The starting design was an 84-residue minibinder that laid one of its β-strands alongside a strand of its target, the DNA binding domain of a bacterial 6-O-methylguanine DNA methyltransferase.

Target sequence: MPVTSPLPFSEAVRRAVRAIPRGEVRSYAQVALYAGKPGAARGVGRELKTLKGVPWWRVIRSDRTLAPAVAHEQARRLAAEGVQVKQQGEHFRVVP

Starting binder sequence: RRFAAEVRLEELPYSPSPLIREFVLELTITNLDTGEKMRISALLKEAVSDDALKERAREKAAGLSADEGISISEVEEMPIKVLN

Modelled complex:
Amino acid sequence: MPVTSPLPFSEAVRRAVRAIPRGEVRSYAQVALYAGKPGAARGVGRELKTLKGVPWWRVIRSDRTLAPAVAHEQARRLAAEGVQVKQQGEHFRVVP
Amino acid sequence: RRFAAEVRLEELPYSPSPLIREFVLELTITNLDTGEKMRISALLKEAVSDDALKERAREKAAGLSADEGISISEVEEMPIKVLN
């Protein structure tokens, strides 16, 4: 990161996601907003695939569904934090 | 209406207290008339006794089932399996 540039998007995403408390969830769009790039929700998803040491499972879709590629593992991690997840078929949803 | 249920418990490798065990509880409910399945994953905290564990798991599962509008009396069987 050059000293004269704003925080790289990947690091802004890391900081925003690390700030999500255990047992809480945020949408990709909320993370994008907190990372300083409103509307960059898809970019958040891409960054989370490569970032290490962040609680990526706390990030869900705005309709409260889980991304299919990670849904089974994400549901298990969320349940371990007291966040209830309902599955019907291939559709996973965090219970409000 | 006819349902079958299964409860699976997976113990978490870390607990904040040596007197409390924590499990991911996975309740699967199958509608026996349609074959449709629903699965609910939740946290179960339990004291150290194995007898108390299954009883608490049944209580938690009954509550989760009731939240979905399915009375435990409509569930024909609910085996409880502890995974290692």

On the binder's third strand, R39 and S41 made backbone hydrogen bonds with target Q87 and V85, while M38 and I40 rested against target K86 and Q84. Binder L12, V24 and L43 gathered around target A80, at the end of a helix, and binder E68 formed a salt bridge with target K86. All structures and binding effects described here were computed and would need experiments to confirm them.

Each variant carried one change to the binder and was compared with the baseline, the best design up to that point.

## Variant 1: position 52

Changing A to S at position 52 was predicted to strengthen binding. This loop residue had no lasting contact with the target in either form, so the contacts did not explain the gain. Serine's hydroxyl may have suited the loop itself. S52 was carried forward in the new baseline.

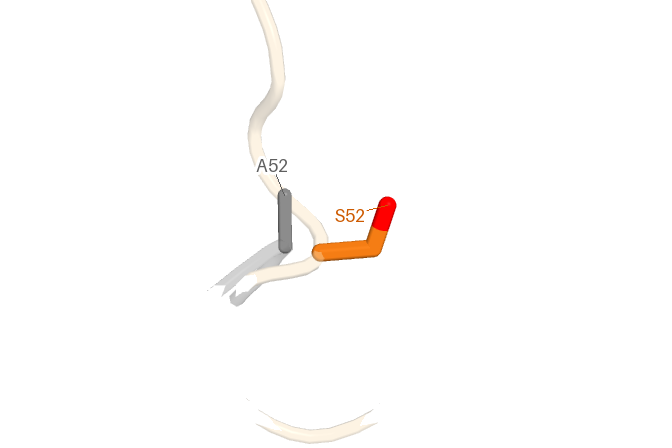
A to S at position 52, with the old side chain gray and the new one orange; target residues, blue in close-ups, were too distant to draw. The close-ups each come from a single predicted structure, whose polar contacts are dashed; the text goes by what most predictions agree on, which may be fewer bonds.

## Variant 2: position 66

A to K at position 66 left predicted binding about the same. Neither alanine nor the longer, positively charged lysine engaged the target from this site in the binder's helix, and the baseline kept A66.

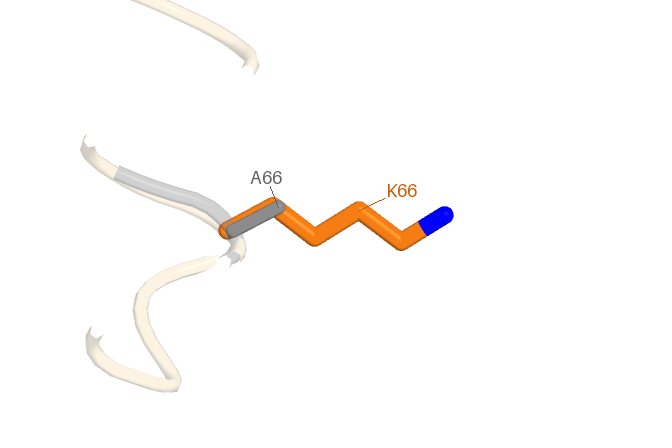
A to K at position 66, with no target residue near enough to show.

## Variant 3: position 38

The variant with M to E at position 38 was a poorer predicted binder. In the baseline, methionine lay against target K86 and Q88. Glutamate still touched Q88 and formed a salt bridge with K86, but that lysine already had a partner in binder E68. A second charge pair may not have repaid the loss of methionine's nonpolar packing, and M38 stayed.

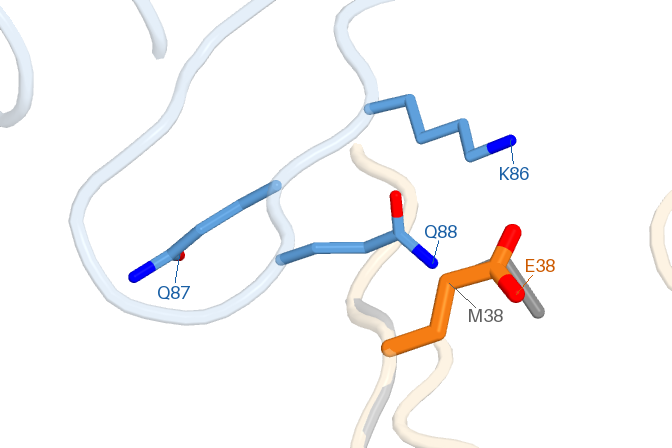
M to E at position 38, beside target K86, Q87 and Q88.

## Variant 4: position 31

Changing N to D at position 31 made no clear difference to predicted binding. It put a negative charge on the second strand with little change in shape, at a site where neither residue held a target contact. The change was not kept.

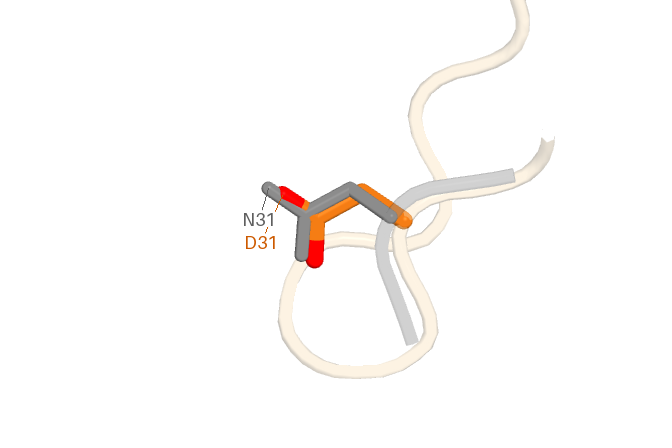
N to D at position 31, with no target residue within drawing range.

## Variant 5: position 12

L to M at position 12 brought a predicted loss. Both side chains reached from a binder loop to target A80, so the contact itself survived. Leucine's compact, branched shape may have fitted that small alanine better than flexible methionine did. The baseline retained L12.

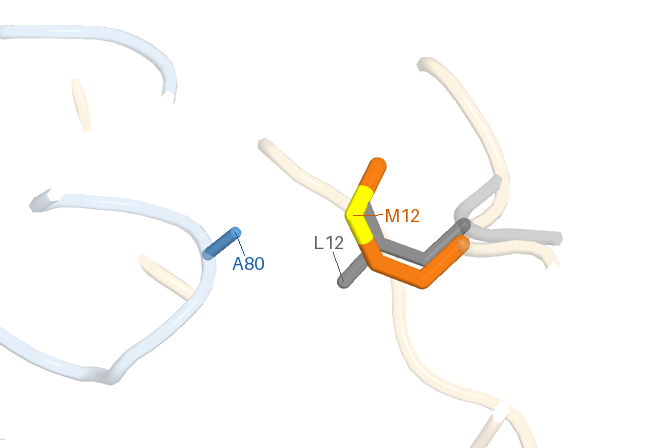
L to M at position 12, next to target A80.

## Variant 6: position 37

With K to R at position 37, predicted binding was essentially unchanged. Both positively charged residues only grazed target Q87, Q88 and G89 from the third strand. Neighboring binder M38 lost its contact with target Q88 at no evident cost, and K37 remained.

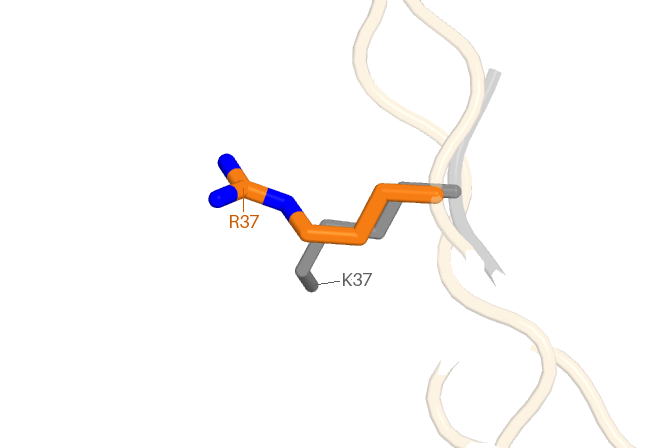
K to R at position 37, with no target residue close enough to appear.

## Variant 7: position 40

Changing I to M at position 40 was predicted to weaken binding greatly. Isoleucine had rested against target Q84, whereas methionine lay against target K86 instead. Isoleucine branches at its β-carbon, a shape that favors strands, so the change may have cost both the Q84 contact and some support for the pairing strand. I40 was retained.

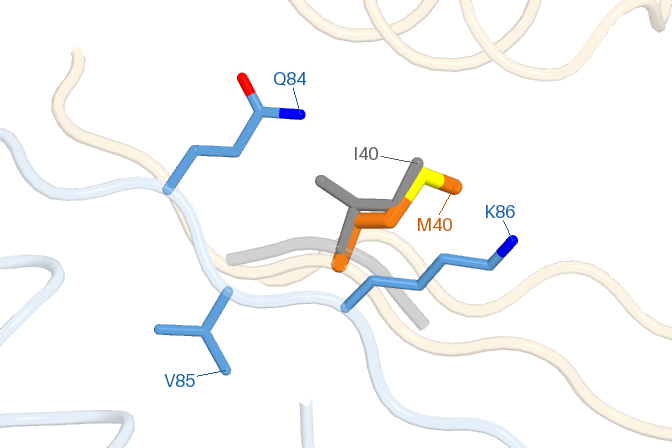
I to M at position 40, opposite target Q84, V85 and K86.

## Variant 8: position 40

I to F at position 40 gave a poorer predicted binder. Like methionine, phenylalanine traded target Q84 for K86. Its larger nonpolar surface apparently could not make up for isoleucine's fit, and the change was set aside.

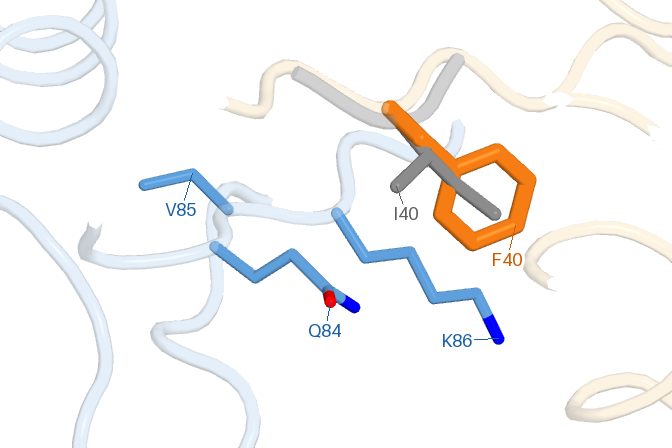
I to F at position 40, with target Q84, V85 and K86.

## Variant 9: position 24

A change of V to N at position 24 produced a large predicted loss. From the second strand, valine had nestled against target A79 and A80. Asparagine replaced that packing with a hydrogen bond to the backbone of A80, and binder L43 also lost touch with that alanine. A polar amide probably disrupted this small hydrophobic cluster by more than a hydrogen bond could repay. V24 stayed.

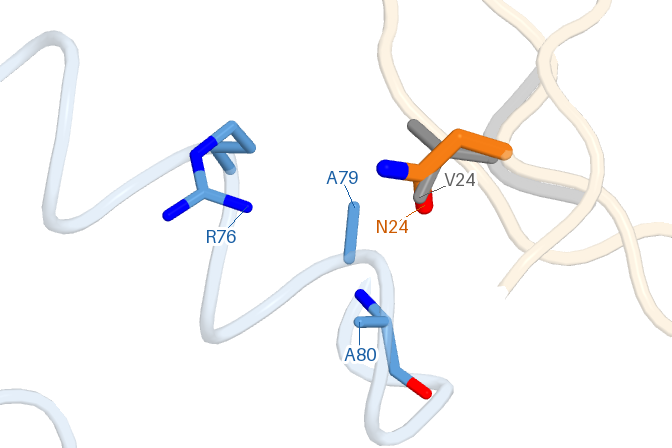
V to N at position 24, near target R76, A79 and A80.

## Variant 10: position 41

Predicted binding held roughly level after S to R at position 41. Arginine preserved the backbone hydrogen bond with target V85, touched A75 and hydrogen-bonded to Q87, while binder R39 gained packing against that glutamine. The cost of ordering a long, charged side chain and partly removing it from water may have offset these additions. The baseline was unchanged.

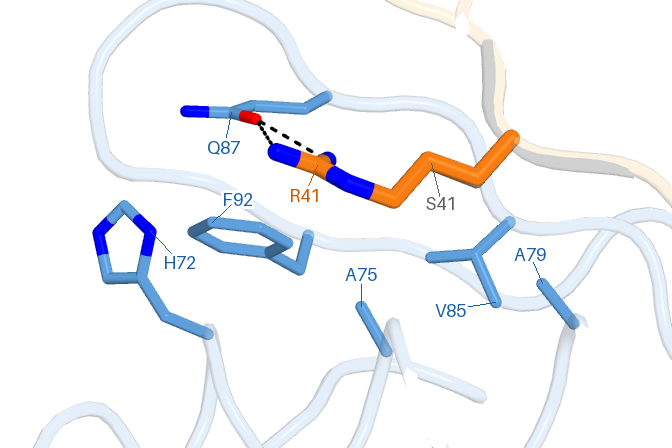
S to R at position 41, among target H72, A75, A79, V85, Q87 and F92.

## Variant 11: position 39

R to Y at position 39 made a far poorer predicted binder. Arginine had paired through its backbone with target Q87, but with tyrosine the modeling gave no reliable bound arrangement. There were therefore no new contacts from which to explain the loss. R39 was kept.

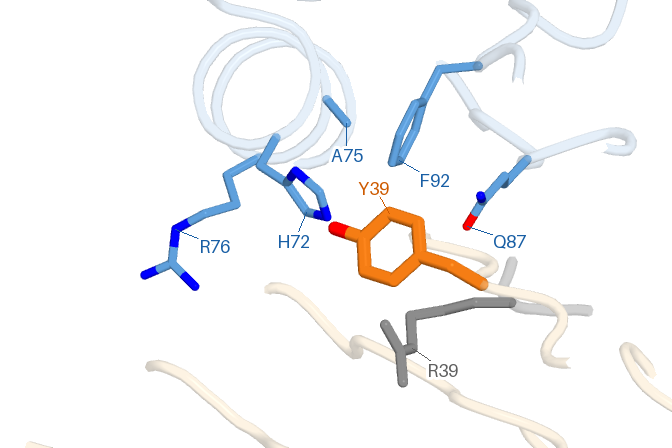
R to Y at position 39, with target H72, A75, R76, Q87 and F92.

## Variant 12: position 68

Changing E to Y at position 68 was predicted to weaken binding sharply. Tyrosine still reached from the binder's helix to target K86 but, being uncharged, could not maintain the salt bridge. Binder M38 also lost contact with target Q88. That contact had gone without penalty in variant 6, which made the missing charge the likelier cause. E68 remained.

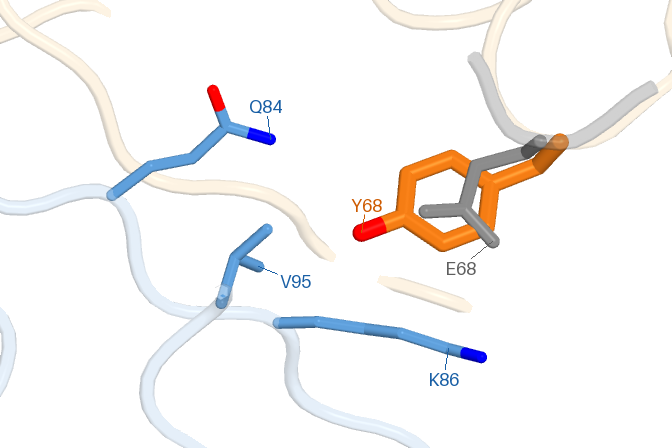
E to Y at position 68, alongside target Q84, K86 and V95.

## Variant 13: position 12

L to R at position 12 led to a large predicted loss. Arginine kept leucine's contact with target A80 and added a hydrogen bond to its backbone, but brought a positive charge close to target R22. Repulsion, together with a poor fit in the nonpolar cluster, probably outweighed the new bond. The change was dropped.

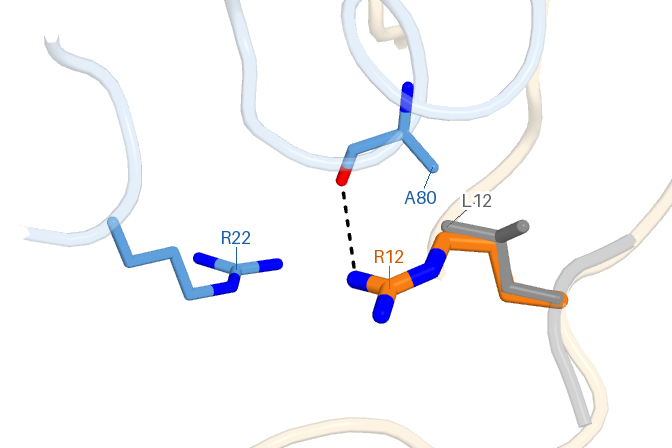
L to R at position 12, near target R22 and A80.

## Variant 14: position 12

The variant carrying L to F at position 12 was a much poorer predicted binder. Phenylalanine touched target A80 as leucine had, so the contacts alone did not account for the result. With methionine, arginine and phenylalanine all predicted to bind less well, the site appeared to select for leucine's size and shape. L12 stayed.

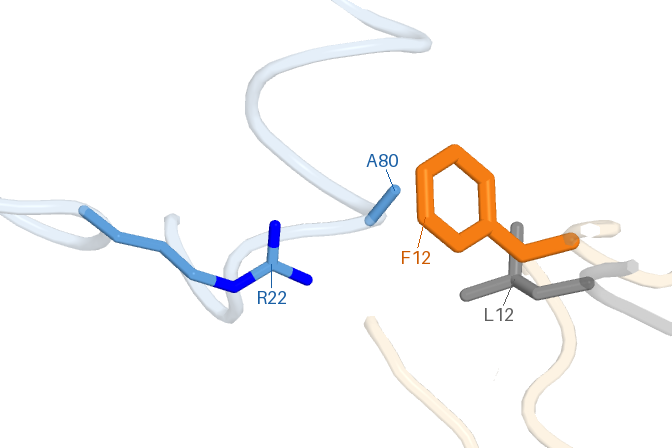
L to F at position 12, with target R22 and A80.

## Variant 15: position 40

I to L at position 40 was predicted to weaken binding. Leucine shifted the contact from target Q84 to K86, just as methionine and phenylalanine had. Because leucine differs from isoleucine only in where it branches, this result pointed to shape as the requirement. The baseline kept I40.

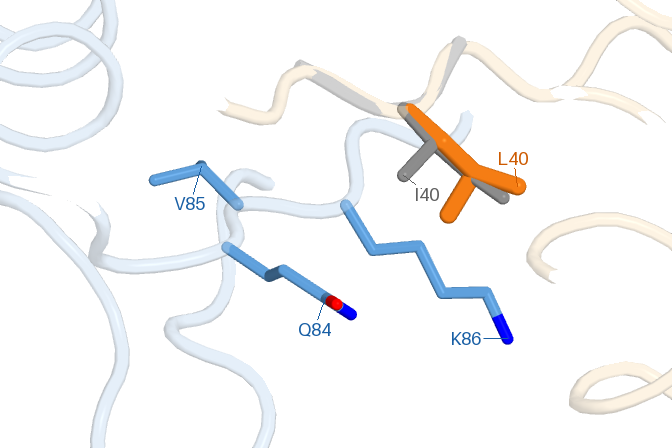
I to L at position 40, across from target Q84, V85 and K86.

## Variant 16: position 64

Changing L to V at position 64 had little effect on predicted binding. Leucine had leaned on target Q84 from the binder's helix, and the shorter valine scarcely reached it. Meanwhile binder I40 gained packing against target K86 and binder E68 lost it. These shifts may have balanced out, and L64 was retained.

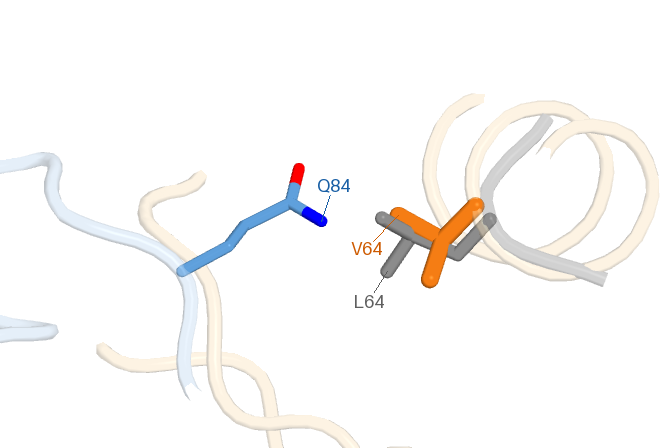
L to V at position 64, beside target Q84.

## Variant 17: position 41

S to F at position 41 yielded a predicted gain. Phenylalanine kept the backbone hydrogen bond with target V85 and settled against H72, A75 and R76 on the target's helix and V85 and F92 on its strands. The ring probably filled a hollow that serine had left open, without the charge and flexibility of arginine. Although binder M38 lost its contact with target Q88, F41 entered the baseline.

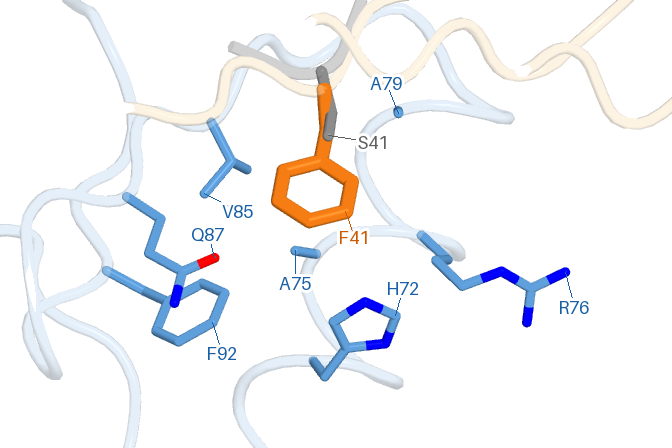
S to F at position 41, among target H72, A75, R76, A79, V85, Q87 and F92.

## The final design

The best design combined A to S at position 52 with S to F at position 41 and was a far better predicted binder than the start. Its confidently modeled interface retained the original contacts, added the packing around F41 and also showed a salt bridge between binder E10 and target R76.

Final binder sequence: RRFAAEVRLEELPYSPSPLIREFVLELTITNLDTGEKMRIFALLKEAVSDDSLKERAREKAAGLSADEGISISEVEEMPIKVLN

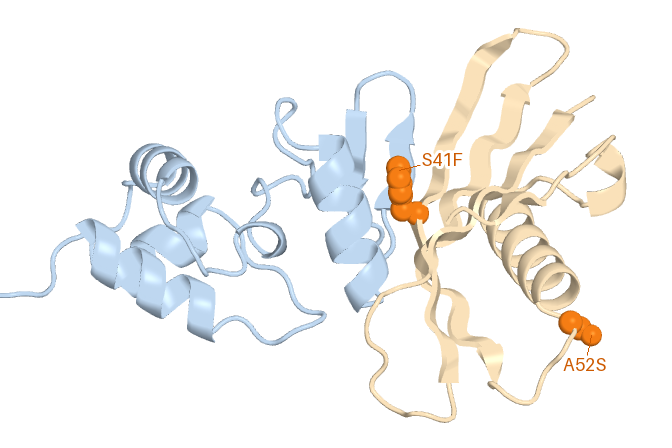
The final complex, with the target pale blue, the binder pale orange and the side chains that differed from the start as orange spheres.

## What the target wanted

The predictions favored a binder strand paired with target V85 and Q87, carrying phenylalanine at position 41 to pack between the target's helix and strands. On that strand they preferred β-branched isoleucine at 40 against target Q84, nonpolar methionine over glutamate at 38, and arginine over tyrosine at 39. Around target A79 and A80 they favored compact aliphatic residues, leucine at 12 and valine at 24, next to the untested binder L43. Target K86 was better served by a negative charge at binder position 68, and serine at 52 helped for reasons the contacts did not reveal.

The changes to avoid, by these predictions, were polar, longer or bulkier side chains around target A80, a different shape at position 40, and removal of the charge at 68. New hydrogen bonds or salt bridges brought no predicted gain where they came at the expense of a well-fitted nonpolar residue.